The target was thioredoxin 1 from an unclassified Pseudomonas.

Target sequence: MQTAYQPETFDHDTLLHDSGLLLMEFGTNWCVHCQAARQYLLPVLAEYPQVRHLQIEDGPGRRLGRAYKVKLWPTMVFLRDGQEVARLVRPSHTGLIEEAFEQLAGQG

Starting minibinder sequence: SKRKRIRRLRRILKDLTFFIKFVLEEGKKGDFSPGSQNYKAYIQGKKDYYAAKAELIRLEKELA

All structures and changes in binding described here were predicted by computation, and none was measured.

F19L came out far behind the starting sequence in the prediction. Phe19, in the binder's first helix, had rested against target Ser92, and with leucine there the complex could not be modelled reliably. The site may need a broad aromatic ring that leucine cannot supply.

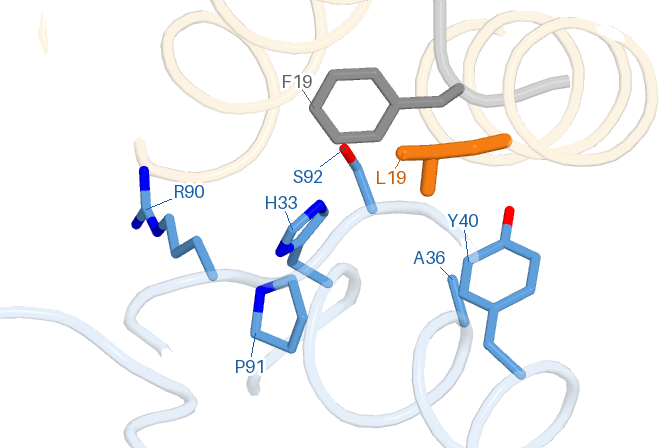
F19L near target Tyr40 and Ser92, with the old side chain in gray, the new one in orange and target residues in blue. Throughout, dashed lines are the polar contacts of just the one model drawn; the discussion ignores those that don't recur across predictions.

L16F+F18H+F19Y+F22L was predicted to destabilize the complex severely, leaving its geometry uncertain. The original residues had formed a hydrophobic strip along the first helix: Leu16 met target His93, Phe18 met Ala36 and Gln39, Phe19 met Ser92, and Phe22 met Val32, His33 and Ala36. The loss could not be assigned to any one mutation.

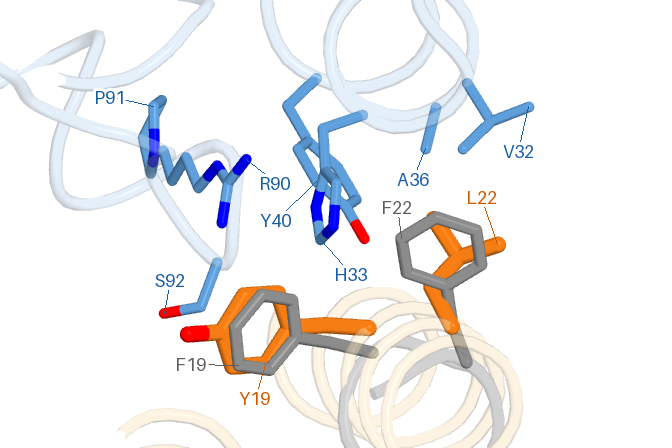
F19Y and F22L overlaid on the earlier pose, near target Val32, His33, Ala36 and Ser92.

D15S came out ahead in the prediction and became the parent sequence. Serine kept the aspartate's contacts with target Tyr40 and His93 and its hydrogen bond to the Thr94 backbone, but gave up a further bond to Thr94. Binder Arg11 gained a salt bridge to target Glu47 and the backbone of binder Ile12 bonded to Thr94, while binder Gln37 left target Leu72. A small, neutral side chain may have let the helix settle better against this acidic region.

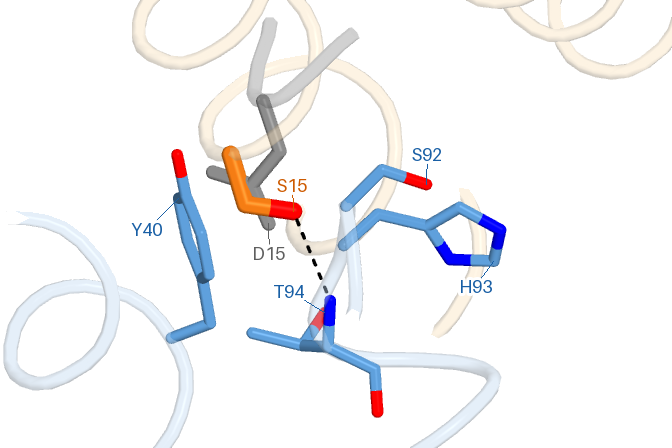
D15S among target Tyr40, Ser92, His93 and Thr94.

A41F, in the second helix, was predicted to destabilize the complex strongly. Alanine had made no lasting target contact, whereas phenylalanine reached target Arg90. Binder Leu16 also picked up target Ser92, but the Ile12 backbone bond to target Thr94 disappeared, suggesting that the added bulk shifted the main binding helix.

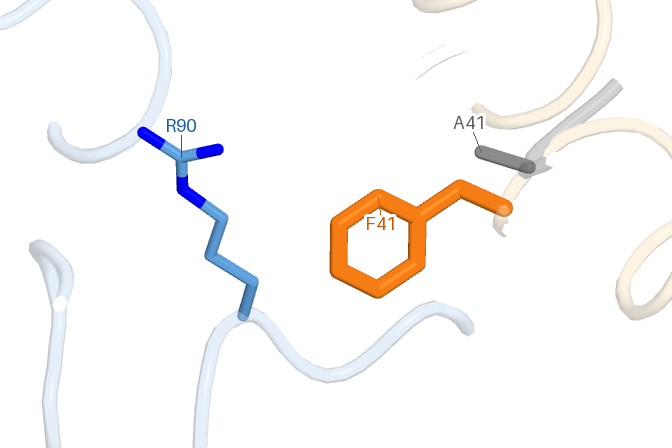
A41F beside target Arg90.

G45A left predicted binding essentially unchanged and was not kept. Neither residue at this second-helix position made sustained contact with the target.

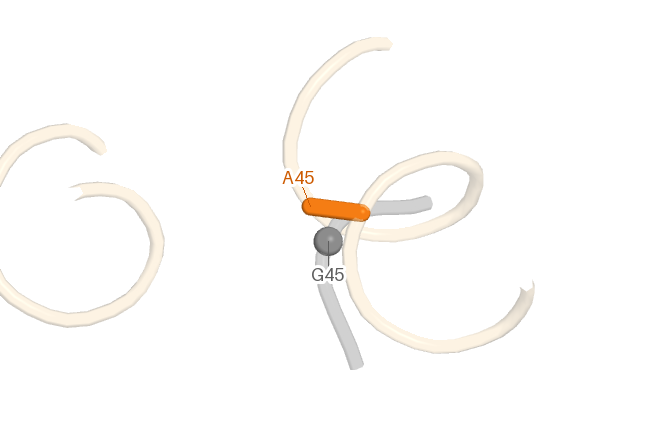
G45A, with no target residue close enough to draw.

R11N+L16S+F22W+Q37L fell far behind the parent sequence in the prediction, with no dependable binding mode. It removed the arginine that bridged target Glu47 and Glu98, the leucine against target His93 and the glutamine that by then hydrogen-bonded to target Arg90. It also enlarged the ring facing target Val32, His33 and Ala36. Any of these could have contributed.

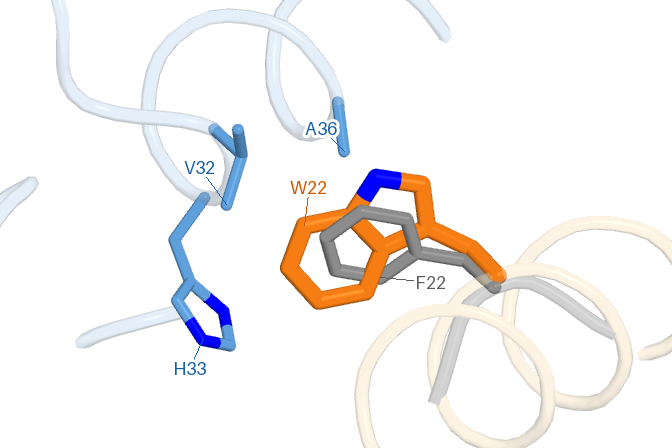
F22W overlaid on the earlier pose, near target Val32, His33 and Ala36.

I12R was predicted to be strongly destabilizing. Ile12 had lain against target His93 and Gly95, with its backbone bonded to Thr94, and the arginine variant could not be placed with certainty. A long, charged side chain apparently fitted poorly in this parent sequence, although the contacts did not show why.

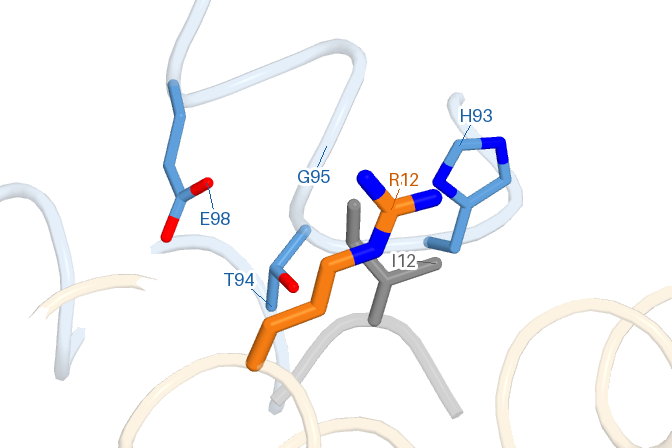
I12R near target His93, Thr94, Gly95 and Glu98.

R8K+R11K+F18M+F22L came out well behind in the prediction and gave no trustworthy complex, despite its conservative chemistry. Lysines replaced the arginines that paired with target Glu47, Glu98 and Glu102, and nonaromatic side chains replaced the rings lying along the target helix from Val32 to Tyr40. Preserving charge and hydrophobicity was not enough here, perhaps because shape also mattered.

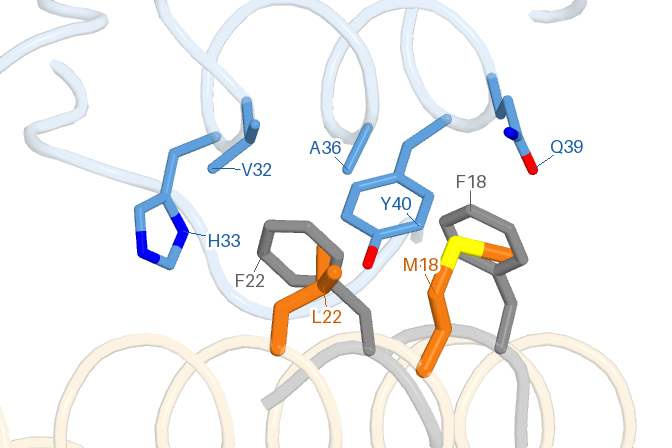
F18M and F22L facing target Val32, His33, Ala36, Gln39 and Tyr40.

R8Y+R11S+I12R+F22G also brought a large predicted destabilization and an unresolved binding mode. It stripped away the salt-bridging Arg8 and Arg11, replaced the isoleucine against target His93 and Gly95, and left no side chain to cover target Val32, His33 and Ala36. Both ends of the binding surface were thus altered at once.

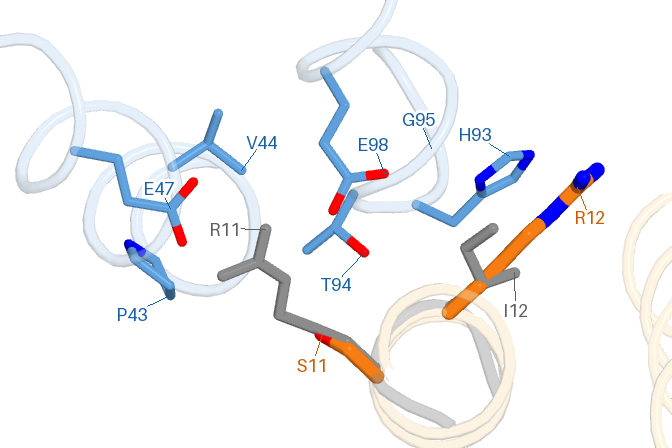
R11S and I12R overlaid on the earlier pose, near target Glu47, His93, Thr94 and Glu98.

R8K on its own came out behind in the prediction. Lysine still lay against target Glu98 but lost the arginine's salt bridges to Glu98 and Glu102. Arginine's longer reach and broad guanidinium group probably served these carboxylates better than a single amine.

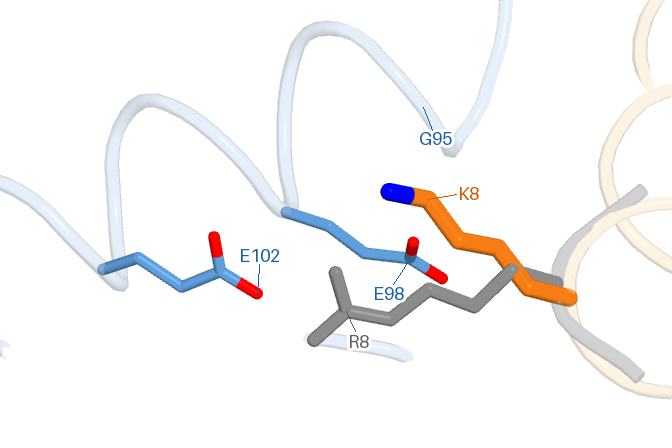
R8K near target Gly95, Glu98 and Glu102.

S15D+F19Y+V23L+E25K was predicted to destabilize the complex markedly. Aspartate restored the extra bond to target Thr94, but the links from binder Arg11 to target Glu47 and from the Ile12 backbone to Thr94 vanished. Tyr19 kept target Ser92 but lost the Tyr40 contact that Phe19 made in the parent sequence. Leu23 only grazed target His33, and Lys25 made no lasting contact. New contacts from binder Gln37 to target Leu72 and binder Asn38 to target His33 did not compensate.

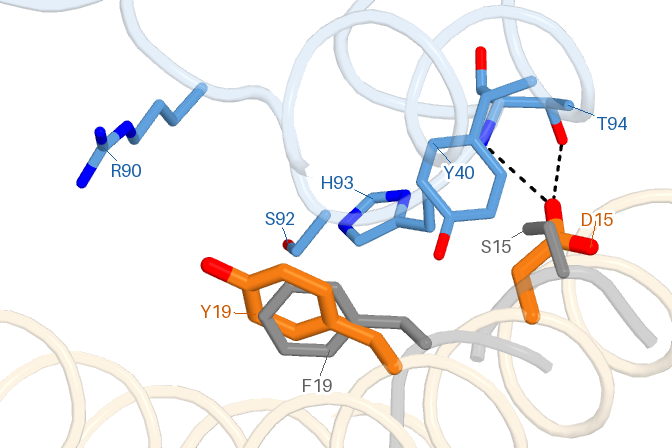
S15D and F19Y near target Tyr40, Ser92, His93 and Thr94.

K53R made no appreciable difference to the prediction, so the parent sequence stood. The mutation preserved the charge at a second-helix position that engaged the target with neither side chain.

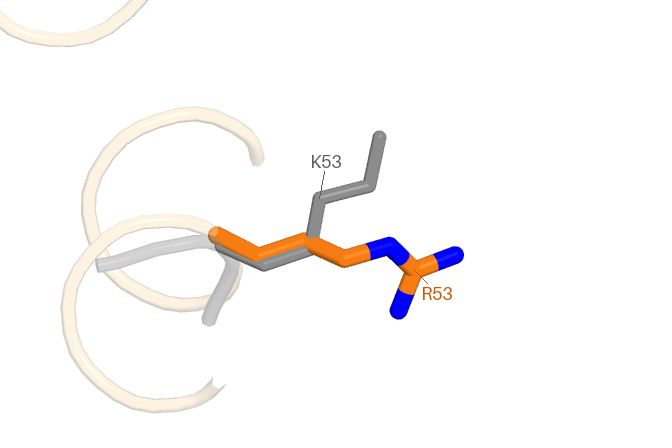
K53R, with no target residue within drawing range.

With R8T+R11E+S15G+E26D, the design dropped far behind in the prediction and had no reliable placement. The arginines at 8 and 11 were gone, and Glu11 would have faced target Glu47 and Glu98, making repulsion plausible. Glycine also removed the side chain against target Tyr40 and His93, while binder Glu26 had only brushed target Val32.

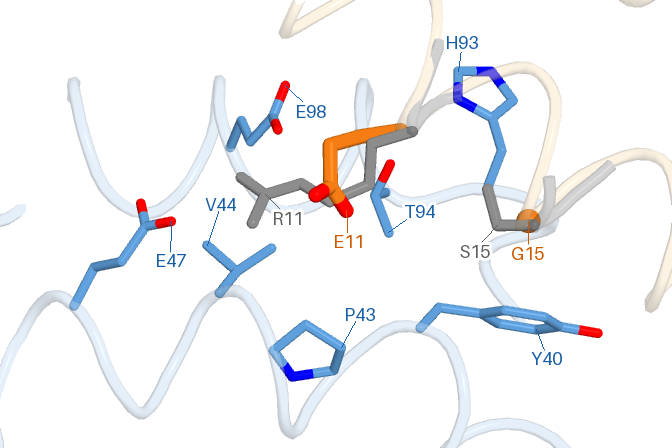
R11E and S15G overlaid on the earlier pose, near target Tyr40, Glu47, Thr94 and Glu98.

F18R+F19S+E26F+D48L was likewise predicted to destabilize the complex greatly, and no clear arrangement emerged. Binder Glu26 and Asp48 had been marginal to the interface, near target Val32 and Ser92 respectively. Losing the rings that covered target Ala36, Gln39, Tyr40 and Ser92 was the likelier cause, though this was not isolated.

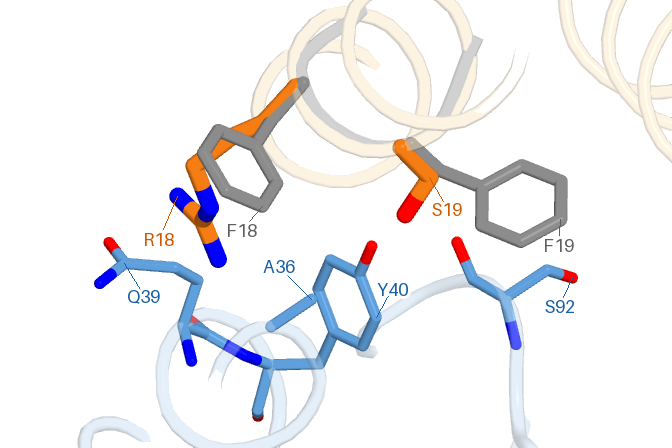
F18R and F19S overlaid on the earlier pose, near target Ala36, Gln39, Tyr40 and Ser92.

S15D+F18Y+F19Y+G45A came out behind in the prediction. Tyr18 kept target Gln39 but lost Ala36 and Tyr40, Tyr19 retained the contacts with target Tyr40 and Ser92, and Ala45 stayed out of the interface. Once more, the return of Asp15 and its extra bond coincided with loss of the links from binder Arg11 to target Glu47 and from the Ile12 backbone to target Thr94. That pattern supported a preference for serine.

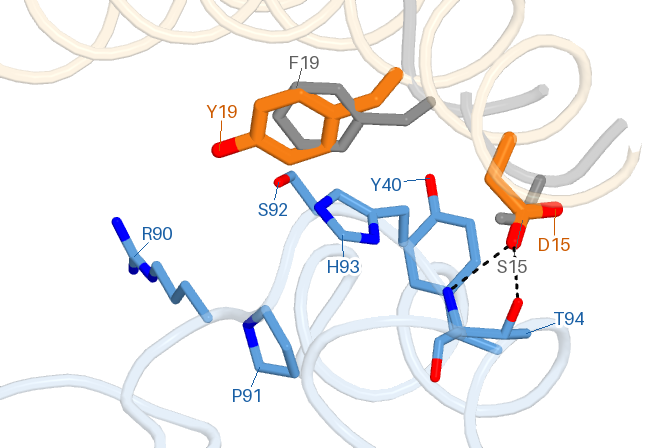
S15D and F19Y beside target Tyr40, Arg90, Ser92 and Thr94.

R11T alone put the design far behind in the prediction, without a credible bound structure. Arg11 had lain against target Thr94 while bridging Glu47 and Glu98. Threonine is short and uncharged, so the result suggested that these salt bridges anchored the helix.

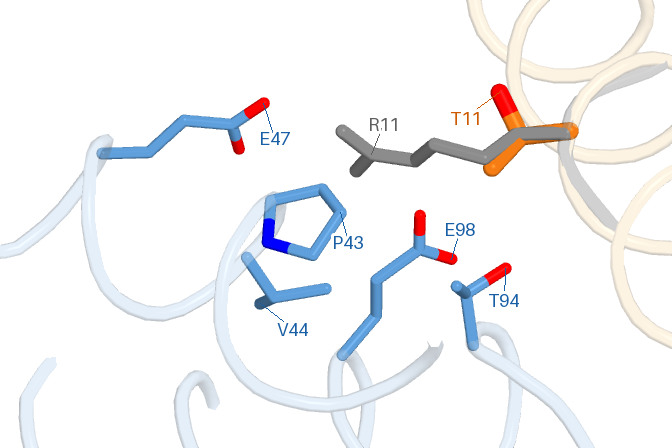
R11T overlaid on the earlier pose, near target Glu47, Thr94 and Glu98.

I12R+F18H+F19Y+Q37E was predicted to stabilize the complex and became the new parent sequence. His18 kept the contacts with target Ala36, Gln39 and Tyr40 and added hydrogen bonds to Gln39 and Tyr40, as a polar ring can. Tyr19 stayed against target Tyr40 and Ser92, and its backbone bonded to Tyr40. Arg12 preserved the isoleucine's contacts, Glu37 lost the glutamine's bond to target Arg90, and binder Arg8 gained a salt bridge to target Glu47.

The new hydrogen bonds may have helped, but no single mutation could be credited. I12R had been strongly unfavorable alone, and F18H and F19Y had appeared together in a variant that fell far behind, so their effects seemed to depend on the surrounding sequence.

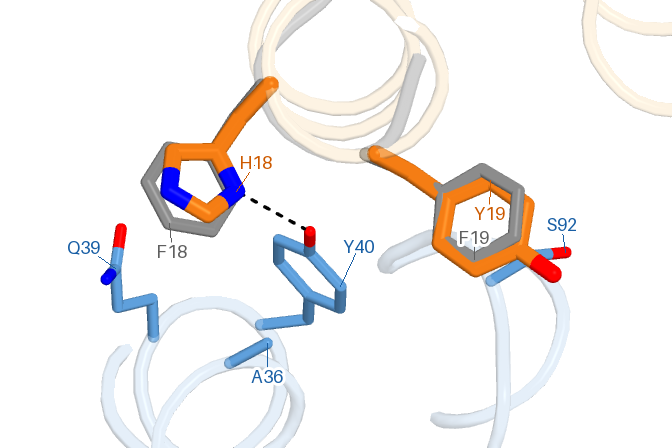
F18H and F19Y against target Ala36, Gln39, Tyr40 and Ser92.

Y19Q came out far behind this parent sequence in the prediction, and its position on the target was uncertain. Glutamine can form hydrogen bonds but lacks the ring that had lain against target Tyr40 and Ser92. Together with F19L, this pointed to a need for an aromatic side chain.

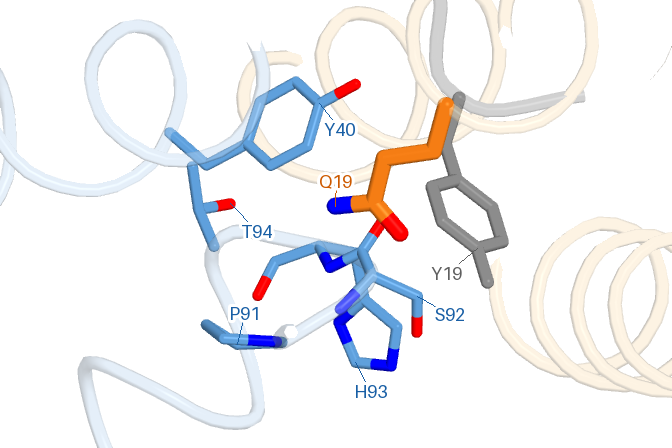
Y19Q overlaid on the earlier pose, near target Tyr40, Pro91 and Ser92.

K4L came out about level in the prediction and was not carried forward. It removed a hydrogen bond from binder Lys4 to the backbone of target Gly108. That bond, at the target's chain end, apparently contributed little.

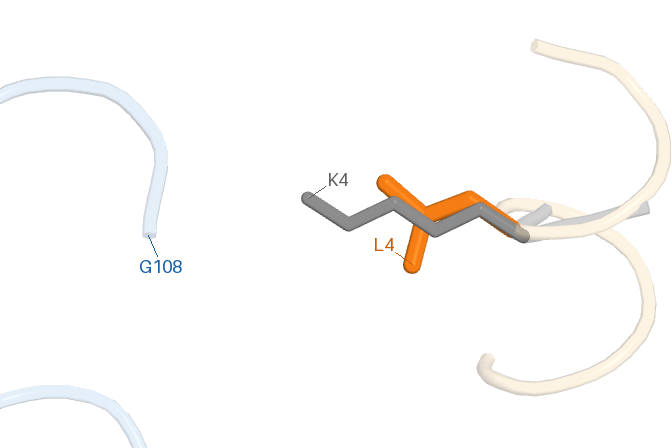
K4L near target Gly108.

The best design carried I12R+D15S+F18H+F19Y+Q37E. It came out far ahead of the starting sequence in the prediction, with a confidently modelled interface.

Final sequence: SKRKRIRRLRRRLKSLTHYIKFVLEEGKKGDFSPGSENYKAYIQGKKDYYAAKAELIRLEKELA

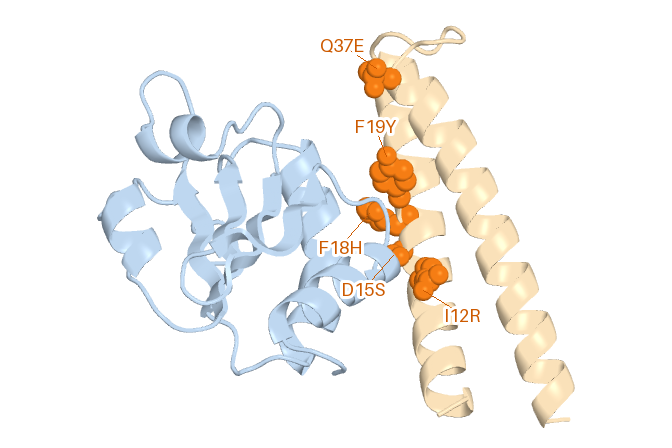
The whole final complex, with the target in pale blue, the binder in pale orange and side chains that differ from the start as orange spheres.

Overall, the predictions favored a binder whose first helix carried the interface, with positive charge at one end and rings at the other. Arginines at binder positions 8 and 11 suited the acidic patch of target Glu47, Glu98 and Glu102, and Arg7 also paired with Glu47 in the final model. In the middle, a small, neutral serine at 15 was preferred to aspartate beside target Tyr40, His93 and Thr94. Leu16 and position 12 covered target His93, with arginine at 12 favored only alongside its companion mutations.

Further along, the predictions favored an aromatic residue at binder position 19 against target Tyr40 and Ser92. In the best combination, histidine at 18 both filled the space by target Ala36 and bonded to Gln39 and Tyr40. Phe22 covered target Val32, His33 and Ala36, and every variant replacing it fell far behind, although it was never changed alone. The changes to avoid were shortening or neutralizing the arginines at 8 and 11, removing the ring at 19 and adding bulk at 41, while the mutations tried at 4, 45 and 53 offered no predicted gain.